# Tuning a nanobody against a DUF4426 protein

The target is a DUF4426 domain-containing protein from Marinobacterium. Its modelled binding site spans a face of β-strands, with adjoining helical segments and loops.

Target sequence: MRSLMVLLLTSLFTLSVHAEQKQIERGYEVHYNAFNSSFVTPEVAAANSILRSKVRALVNVAVFKLEQNGDKTAVRANIKGEASNLLQQIQTIEFKPIIEGDAIYYIGGFRFSEEERMTIELEVTPDPNQAPIKVSFNQTFYTE

Starting nanobody (VHH, 112 residues): EVQLVESGGGLVQAGGSLRLSCVASGIDINSNIMAWYRQPPGNERDWVATIGFKSPYYADSVKGRFTVSRDNAKNTLYLQMNSLEPEDTATYYCWDLFYGIWGQGTLVTVSS

Predicted starting complex, target first:
């Protein structure tokens, strides 16, 4: 009876978790994500100058420098991005910084059709004297 | 993996206080913009409060009664709710701007 209760409890803790995406390169940790902009409510979108619609995705990027003591510090970066579909139609992603105190995000967007598979390619340059950090990922977007 | 888990809901009498918690995992919350929302029974989800880079800001209906805060060391977002009214009855959700994810919600019931 106790062993069965332990098994049931562990299975309940495996309920859906959204996987984070990140890439570590040359002492930097680049976090990235994309989702339908309609998940942002009008109030939050207005307060943060976010353009939202059911056919527009947001692409979020945060860049951290890994410190010697194991901490990480948000840093500015130049970010170039493109979104492409299976028909090789390309959109340039224009990123806007959201910066206050220690926090630095970069938010851009692109348009999509229902159930469209998009390839997002980023070039992230936290140090202008070094080659960009290249990130590439695929995601399918839904208007709902 | 990234997950938000709310807790602290329950039954409280009008005029009472309650503190909600949202424990984040898989997120480095030191620089996140986060928000509280609530969904009253039979109604749409409403924005309550936002915290992030700027001073926290609030919906007019909760200003002066609710306070949002976070403890970065505990990876936890809080909503302190004072002077509760029956209209505050709702399921309360935690939300993260960077990943666009929701918690599962915690129910708050305010009785007259």
């Amino acid at each position: 009876m106790r062993s069965l209760m332990v098994l049931l409890l562990t299975s309940l803790f495996t309920l859906s978790v959204h996987a984070e995406q990140k890439q570590i390169e040359r002492g930097y940790e680049v976090h990235y994500n994309a989702f339908n902009s309609s998940f942002v409510t009008p109030e939050v979108a207005a307060a943060n100058s976010i353009l939202r619609s059911k056919v527009r995705a947001l692409v979020n990027v945060a860049v951290f420098k890994l410190e010697q003591n194991g901490d990480k510090t948000a840093v500015r970066a130049n970010i170039k991005g493109e979104a492409s579909n299976l028909l090789q139609q390309i959109q340039t992603i224009e990123f806007k910084p959201i910066i206050e105190g220690d926090a630095i995000y970069y938010i851009g967007g692109f348009r999509f059709s229902e159930e469209e598979r998009m390839t997002i390619e980023l070039e992230v340059t936290p140090d202008p004297n070094q080659a960009p950090i290249k990130v590439s990922f695929n995601q399918t977007f839904y208007t709902e | 993996e990234v997950q938000l888990v709310e807790s602290g809901g329950g039954l409280v009498q009008a005029g009472g206080s309650l503190r909600l918690s949202c424990v984040a995992s898989g997120i480095d919350i030191n620089s996140n913009i986060m928000a509280w929302y609530r969904q009253p029974p039979g109604n749409e989800r409403d924005w309550v409060a936002t915290i992030g880079f700027k001073s926290p800001y609030y919906a007019d209906s909760v200003k002066g009664r609710f306070t949002v805060s976070r403890d970065n060391a505990k990876n936890t977002l809080y909503l302190q709710m004072n002077s509760l009214e029956p209209e505050d009855t709702a399921t309360y959700y935690c939300w993260d701007l960077f990943y666009g994810i929701w918690g599962q919600g915690t129910l708050v019931t305010v009785s007259s």

Residues are numbered sequentially along each chain, not by an antibody scheme. All structures and binding changes were computed, and none was checked by experiment. Each mutant was built from, and compared with, the incumbent, the best design so far.

## CDR3 and the strand face

When it came to Phe53Ser/Leu97Phe, predicted binding got better, and this mutant became the incumbent. The starting nanobody had no reliable pose to compare with. Now Ser53, in CDR2, hydrogen-bonded to target Glu100. Phe97, in CDR3, lay against target Val40, Val44, Ile50, Ile98 and Ile107, with a backbone hydrogen bond to Asn60. A hydroxyl suits a carboxylate and an aromatic ring suits an aliphatic patch, but neither mutation could be credited alone.

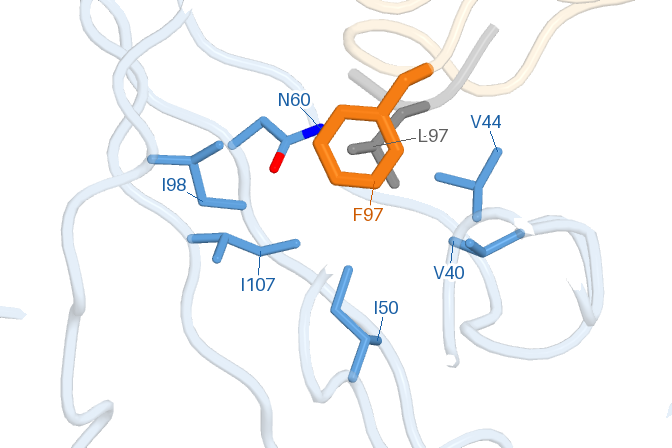
Leu97Phe among target Val40, Val44, Ile98 and Ile107, with the old side chain gray, the new one orange and target residues blue. The close-ups each come from a single predicted structure, whose polar contacts are dashed; the text counts only contacts that most of the models share.

Phe98Leu raised predicted affinity greatly and was carried forward. Phenylalanine had touched target His31, Asn60, Val61, Ala62 and Tyr105; leucine kept only His31, Tyr105 and the backbone bond to Asn60. However, the pose shifted. Binder Phe97 left target Ile50, while framework Tyr37 and CDR3 Trp95 reached target Phe39, and framework Trp47 reached target Pro42. The smaller side chain may have let the whole nanobody seat better.

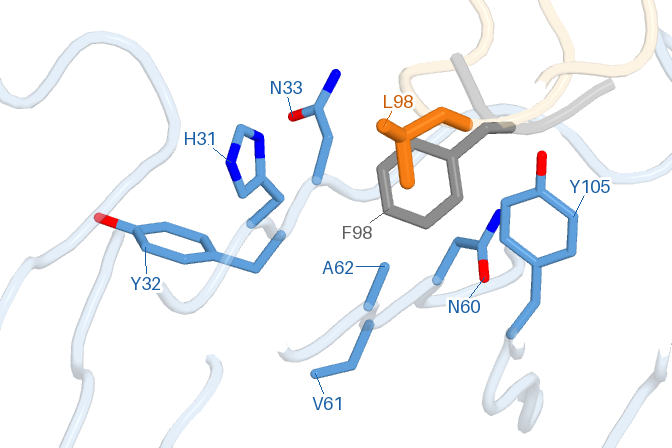
Phe98Leu beside target His31, Asn60, Ala62 and Tyr105.

The computed affinity of Tyr99Leu came out far behind the incumbent's. Tyrosine had rested against target Gln21, His31, Tyr32 and Asn33, hydrogen-bonding to His31 and, through the backbone, to Asn33. The mutant could not be placed reliably, suggesting a need for the ring, its hydroxyl or both.

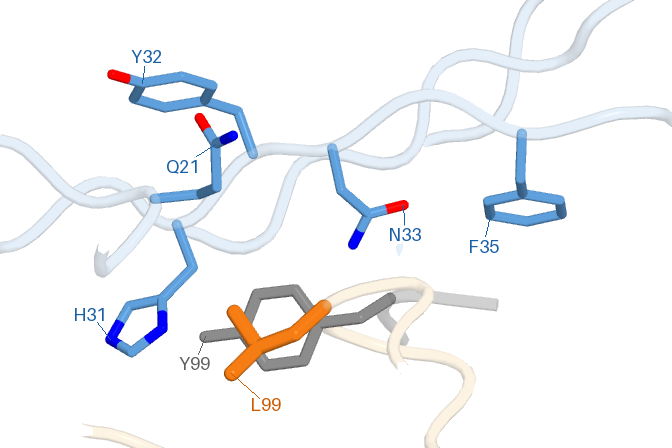
Tyr99Leu near target Gln21, His31, Tyr32 and Asn33.

For Ile101Met, predicted binding moved in neither direction, so the incumbent stayed. Isoleucine only grazed target Asn33, and methionine only grazed Gln21 and Asn33, probably too lightly to matter.

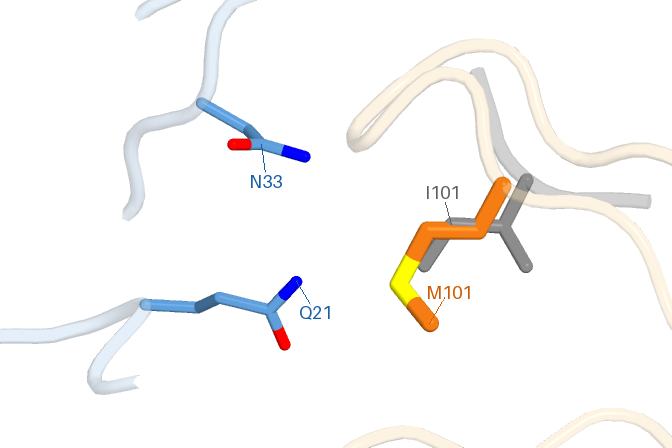
Ile101Met with target Gln21 and Asn33.

## CDR1 near target Glu100 and Tyr105

With Ile33Tyr, the modelled association seemed to deteriorate sharply. Tyrosine kept isoleucine's contacts with target Val44 and Glu100 and added hydrogen bonds to Asn48 and Glu100. Binder Leu98 gained a backbone bond too, but binder Trp47, Trp95 and Tyr99 lost packing against target Pro42, Thr41 and Gln21, respectively. Accommodating the larger ring may have cost more elsewhere than the new bonds repaid.

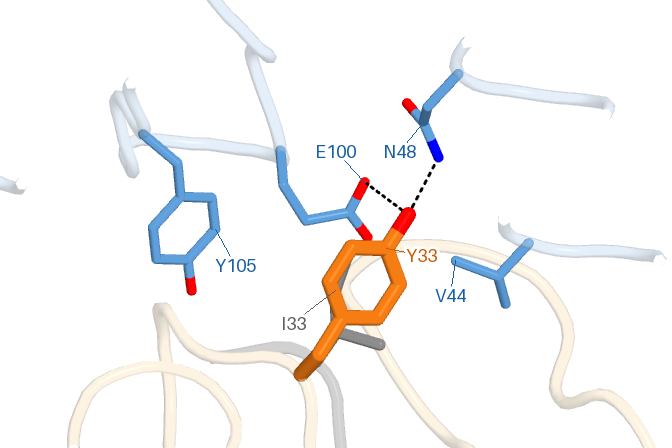
Ile33Tyr among target Val44, Asn48, Glu100 and Tyr105.

Modelled on the target, Asn32Gln was seemingly a stronger binder, and it became the incumbent. Glutamine kept the hydrogen bond to target Tyr105 and also lay against that residue, plausibly thanks to its extra methylene. Binder Ile33 gained packing and a backbone bond to Tyr105, while binder Ser31 lost its backbone bond there. Binder Leu98 now reached target Ala62.

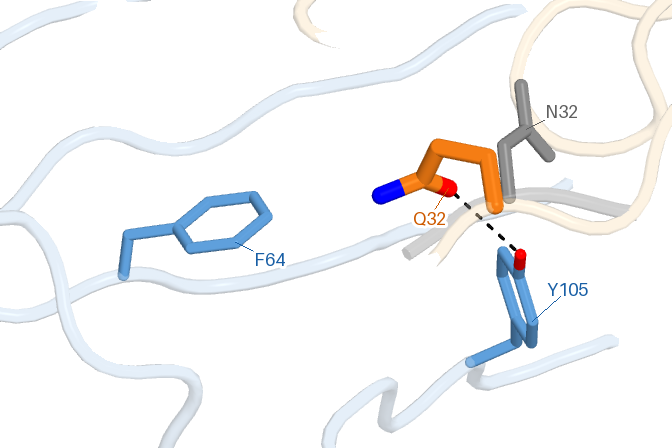
Asn32Gln beside target Phe64 and Tyr105.

As for Ser31Thr/Gln32Leu, predicted binding got worse. Position 31 hardly met the target with either side chain. Leu32 gave up glutamine's hydrogen bond and close contact with target Tyr105, and binder Leu98 lost target Ala62. That made position 32 the likelier cause, though the mutations were not tested apart.

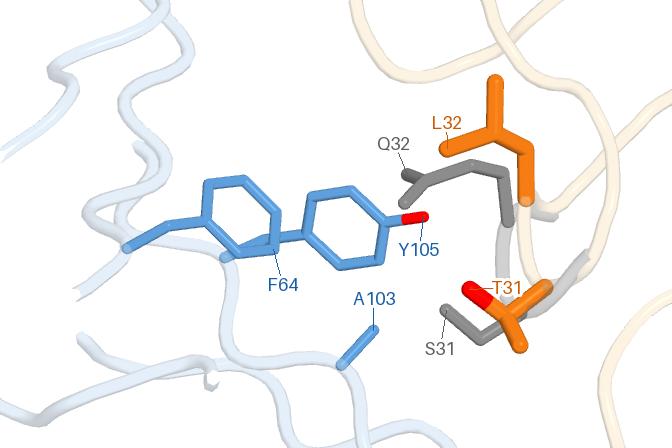
Ser31Thr/Gln32Leu near target Phe64, Ala103 and Tyr105.

## Binder position 98 and the surrounding loops

Leu98Thr lowered predicted affinity greatly. The backbone bond to target Asn60 survived, but packing against His31, Ala62 and Tyr105 vanished, and binder Gln32 no longer lay against Tyr105. Threonine was probably too short and polar to replace leucine.

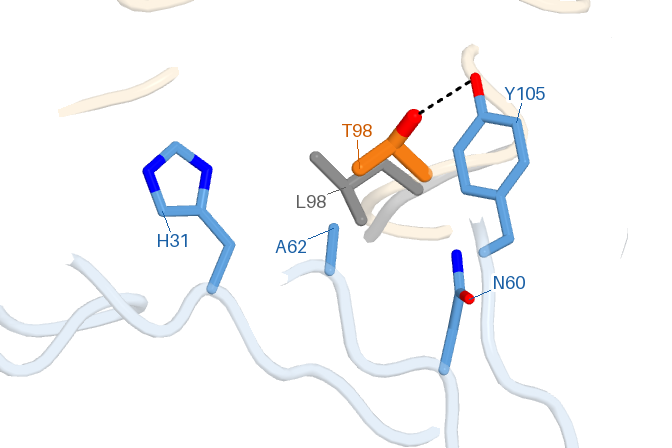
Leu98Thr with target His31, Asn60, Ala62 and Tyr105.

Set against the incumbent, Leu98Ile came out far behind in computed affinity. No dependable pose emerged, so contacts could not explain the result. Isoleucine matches leucine in size and hydrophobicity but branches nearer the backbone, which suggested that shape mattered here.

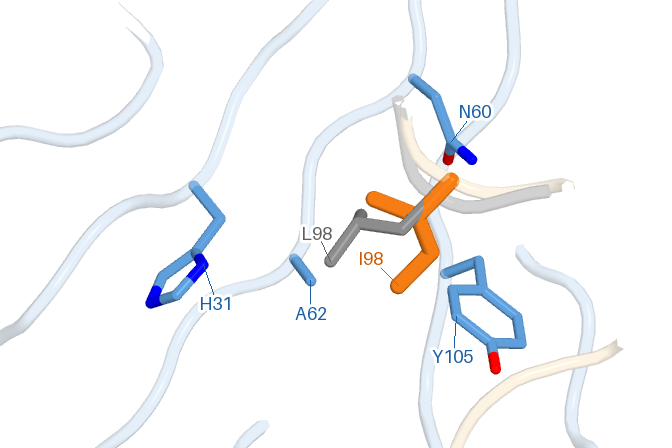
Leu98Ile beside target His31, Asn60, Ala62 and Tyr105.

For Tyr57Asp/Leu98Ser, the predicted direction of binding was steeply downward. Tyr57, in CDR2, had leaned on target Glu43, and the mutant had no trustworthy pose. Aspartate might repel that glutamate, and serine lacks leucine's nonpolar bulk, but this pair could not separate the effects.

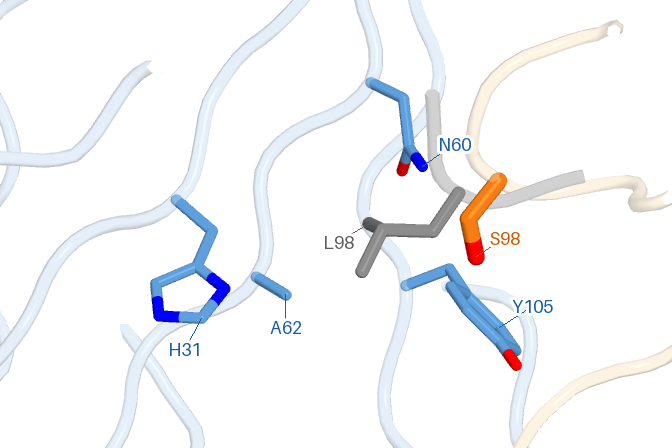
Leu98Ser near target His31, Asn60, Ala62 and Tyr105.

With Gln32Arg/Leu98Phe, the computed association seemed to weaken greatly. Arginine only brushed target Tyr105, losing glutamine's hydrogen bond, while phenylalanine spread onto target Tyr32, Asn60 and Val61. The pose shifted and, despite some new contacts, binder Tyr37 lost its bonds to the backbone of target Phe39 and Thr41, and binder Trp47 left Thr41. Either mutation could have contributed.

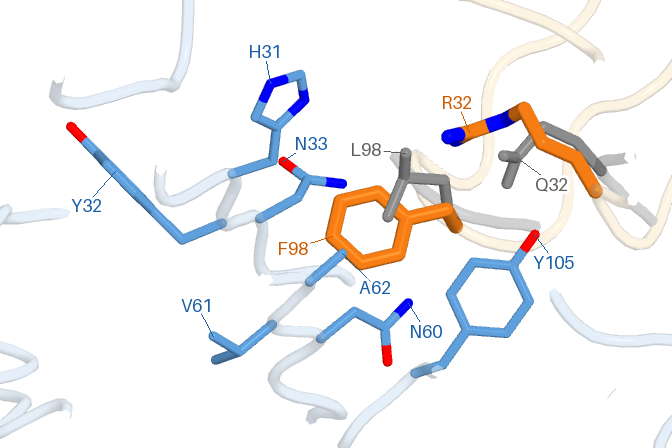
Gln32Arg/Leu98Phe with target His31, Tyr32, Asn60, Val61 and Tyr105.

## The CDR2 and CDR3 surfaces

In the modelled complex, Thr50Glu/Ser53Arg was seemingly no different as a binder, and it was not kept. Glu50 hydrogen-bonded to target Thr41, which threonine had scarcely reached. Arg53 traded serine's side-chain bonds to target Glu100 and Gly101 for a salt bridge with Asp102. Among other changes, binder Tyr57 gained a bond to target Glu43, while binder Phe97 and Leu98 lost target Val40 and Ala62, respectively. Gains and losses may have cancelled.

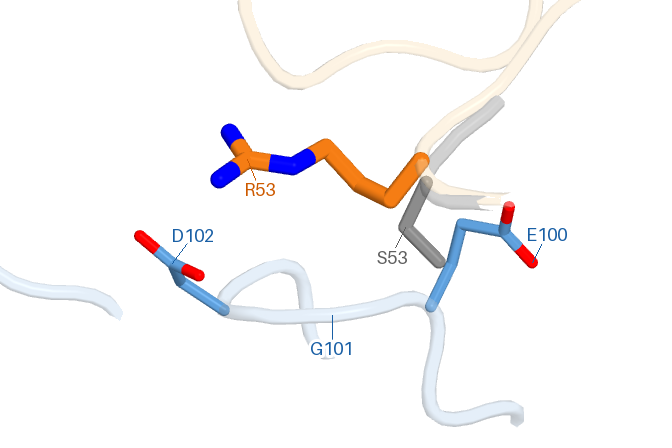
Ser53Arg beside target Glu100, Gly101 and Asp102.

Leu98Ser on its own cut predicted affinity sharply. Serine made backbone bonds to target Asn33 and Asn60 and still touched Tyr105, but lost His31 and Ala62. Binder Gln32 and Tyr99 also lost some packing. An added backbone bond apparently could not replace leucine's fit.

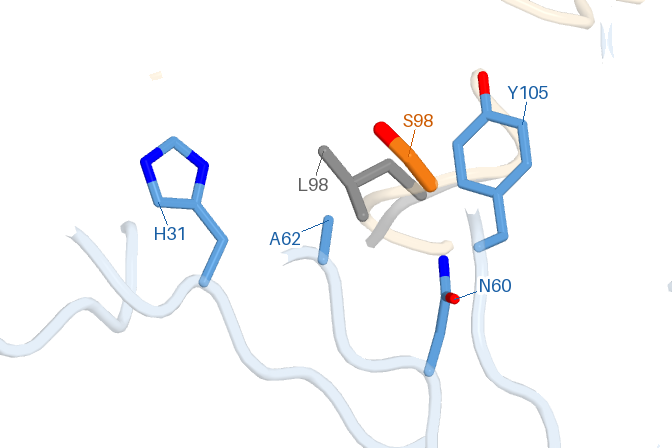
Leu98Ser among target His31, Asn60, Ala62 and Tyr105.

The expected affinity of Leu98Phe, which restored the starting residue, fell far behind the incumbent's. The ring added contacts with target Asn60 and Val61, yet binder Tyr37 lost its bond to the backbone of target Thr41, and binder Trp47 and Tyr99 lost target Pro42 and Gln21, respectively. Again, more local contact seemed to come at the wider interface's expense.

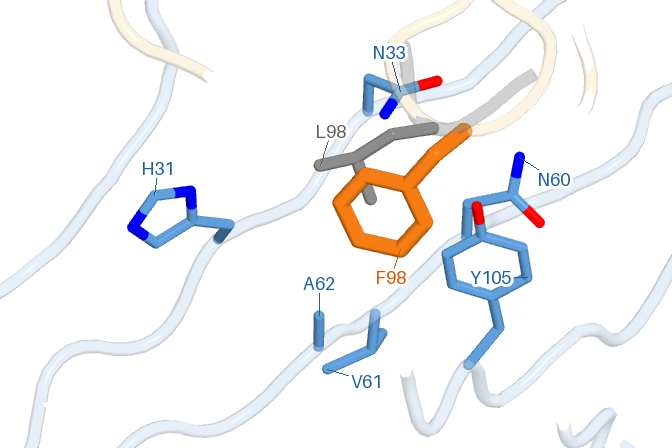
Leu98Phe near target His31, Asn60, Val61, Ala62 and Tyr105.

For Tyr99Asn, predicted binding went steeply down. The mutant could not be positioned with confidence. Asparagine can form hydrogen bonds but lacks the broad ring that had covered target His31 and its neighbours. Together with the leucine mutant, this suggested that neither polarity nor hydrophobicity alone sufficed.

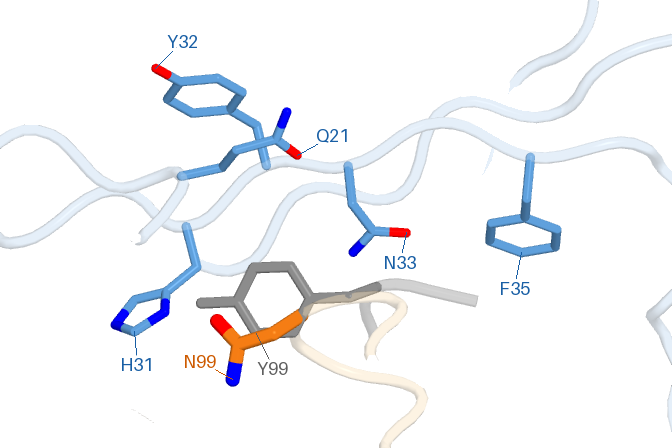
Tyr99Asn with target Gln21, His31, Tyr32 and Asn33.

With Lys54Glu, the modelled association seemed to hold, and the incumbent was retained. Both side chains merely skimmed target Glu100. Reversing a charge near a glutamate might look costly, but this position was probably too loosely engaged to feel it.

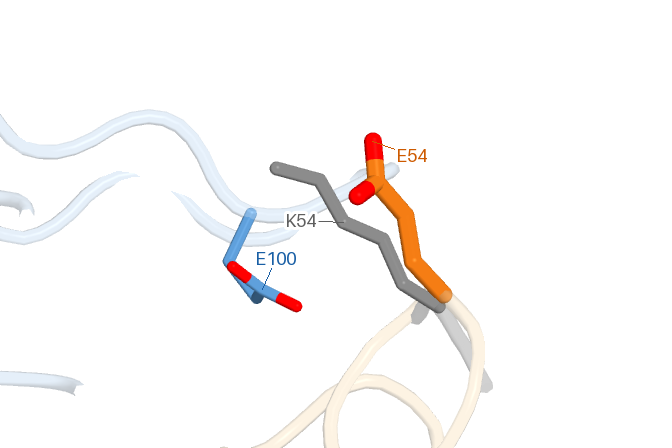
Lys54Glu beside target Glu100.

Modelled in complex, Ser53Lys/Leu98Val was seemingly a far weaker binder. There was no reliable pose to inspect. Lysine removed the hydroxyl that had bonded to target Glu100 and Gly101, and valine shares the early branching of threonine and isoleucine. Valine was therefore a plausible culprit, but it was never tested alone.

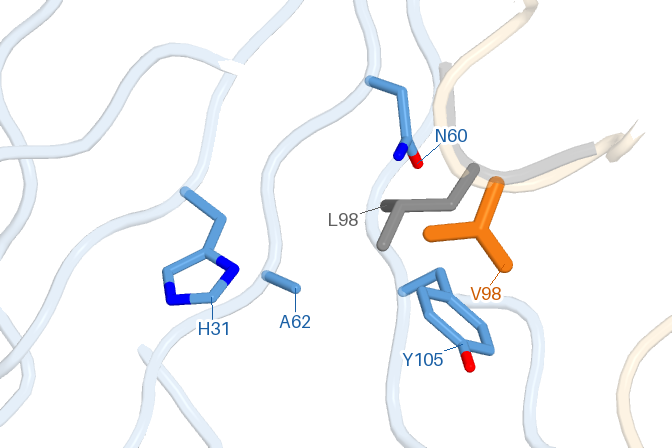
Leu98Val near target His31, Asn60, Ala62 and Tyr105.

## The whole interface

The best design was Asn32Gln/Phe53Ser/Leu97Phe/Phe98Leu. It had a confidently modelled interface and was predicted to bind far better than the start.

Final sequence: EVQLVESGGGLVQAGGSLRLSCVASGIDINSQIMAWYRQPPGNERDWVATIGSKSPYYADSVKGRFTVSRDNAKNTLYLQMNSLEPEDTATYYCWDFLYGIWGQGTLVTVSS

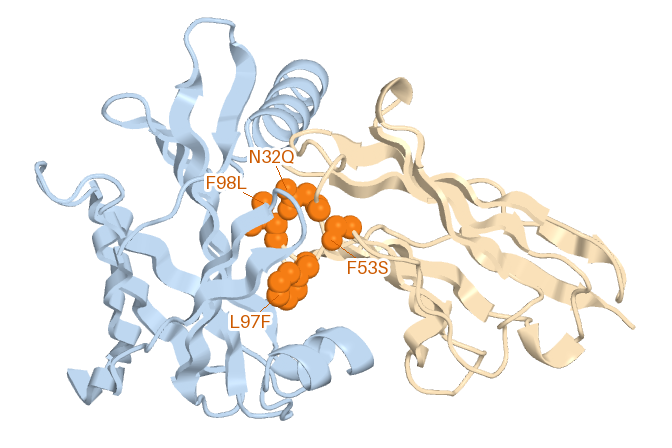
The final complex, with the target pale blue, the binder pale orange and the side chains that differ from the start as orange spheres.

The predictions favored a binder centred on CDR3 positions 97 to 99, held by backbone bonds to target Asn60 and Asn33. Position 98 did best as leucine, fitting against target His31, Ala62 and Tyr105, and position 99 as tyrosine. Phenylalanine at 97, on the aliphatic patch, and serine at 53, beside target Glu100, were favored as a pair. In CDR1, the models preferred glutamine at 32 and isoleucine at 33, both engaging target Tyr105. Binder Tyr37, Trp47, Trp95 and Trp102, never varied, supplied aromatic cover for target Phe39 through Pro42.

The predictions argued against small, β-branched or phenylalanine side chains at 98, losing the tyrosine at 99, and a bulky ring at 33. The substitutions at 54 and 101 made little difference. Above all, the models favored mutations that preserved or improved the fit of the whole interface over those that added local contacts while loosening it elsewhere.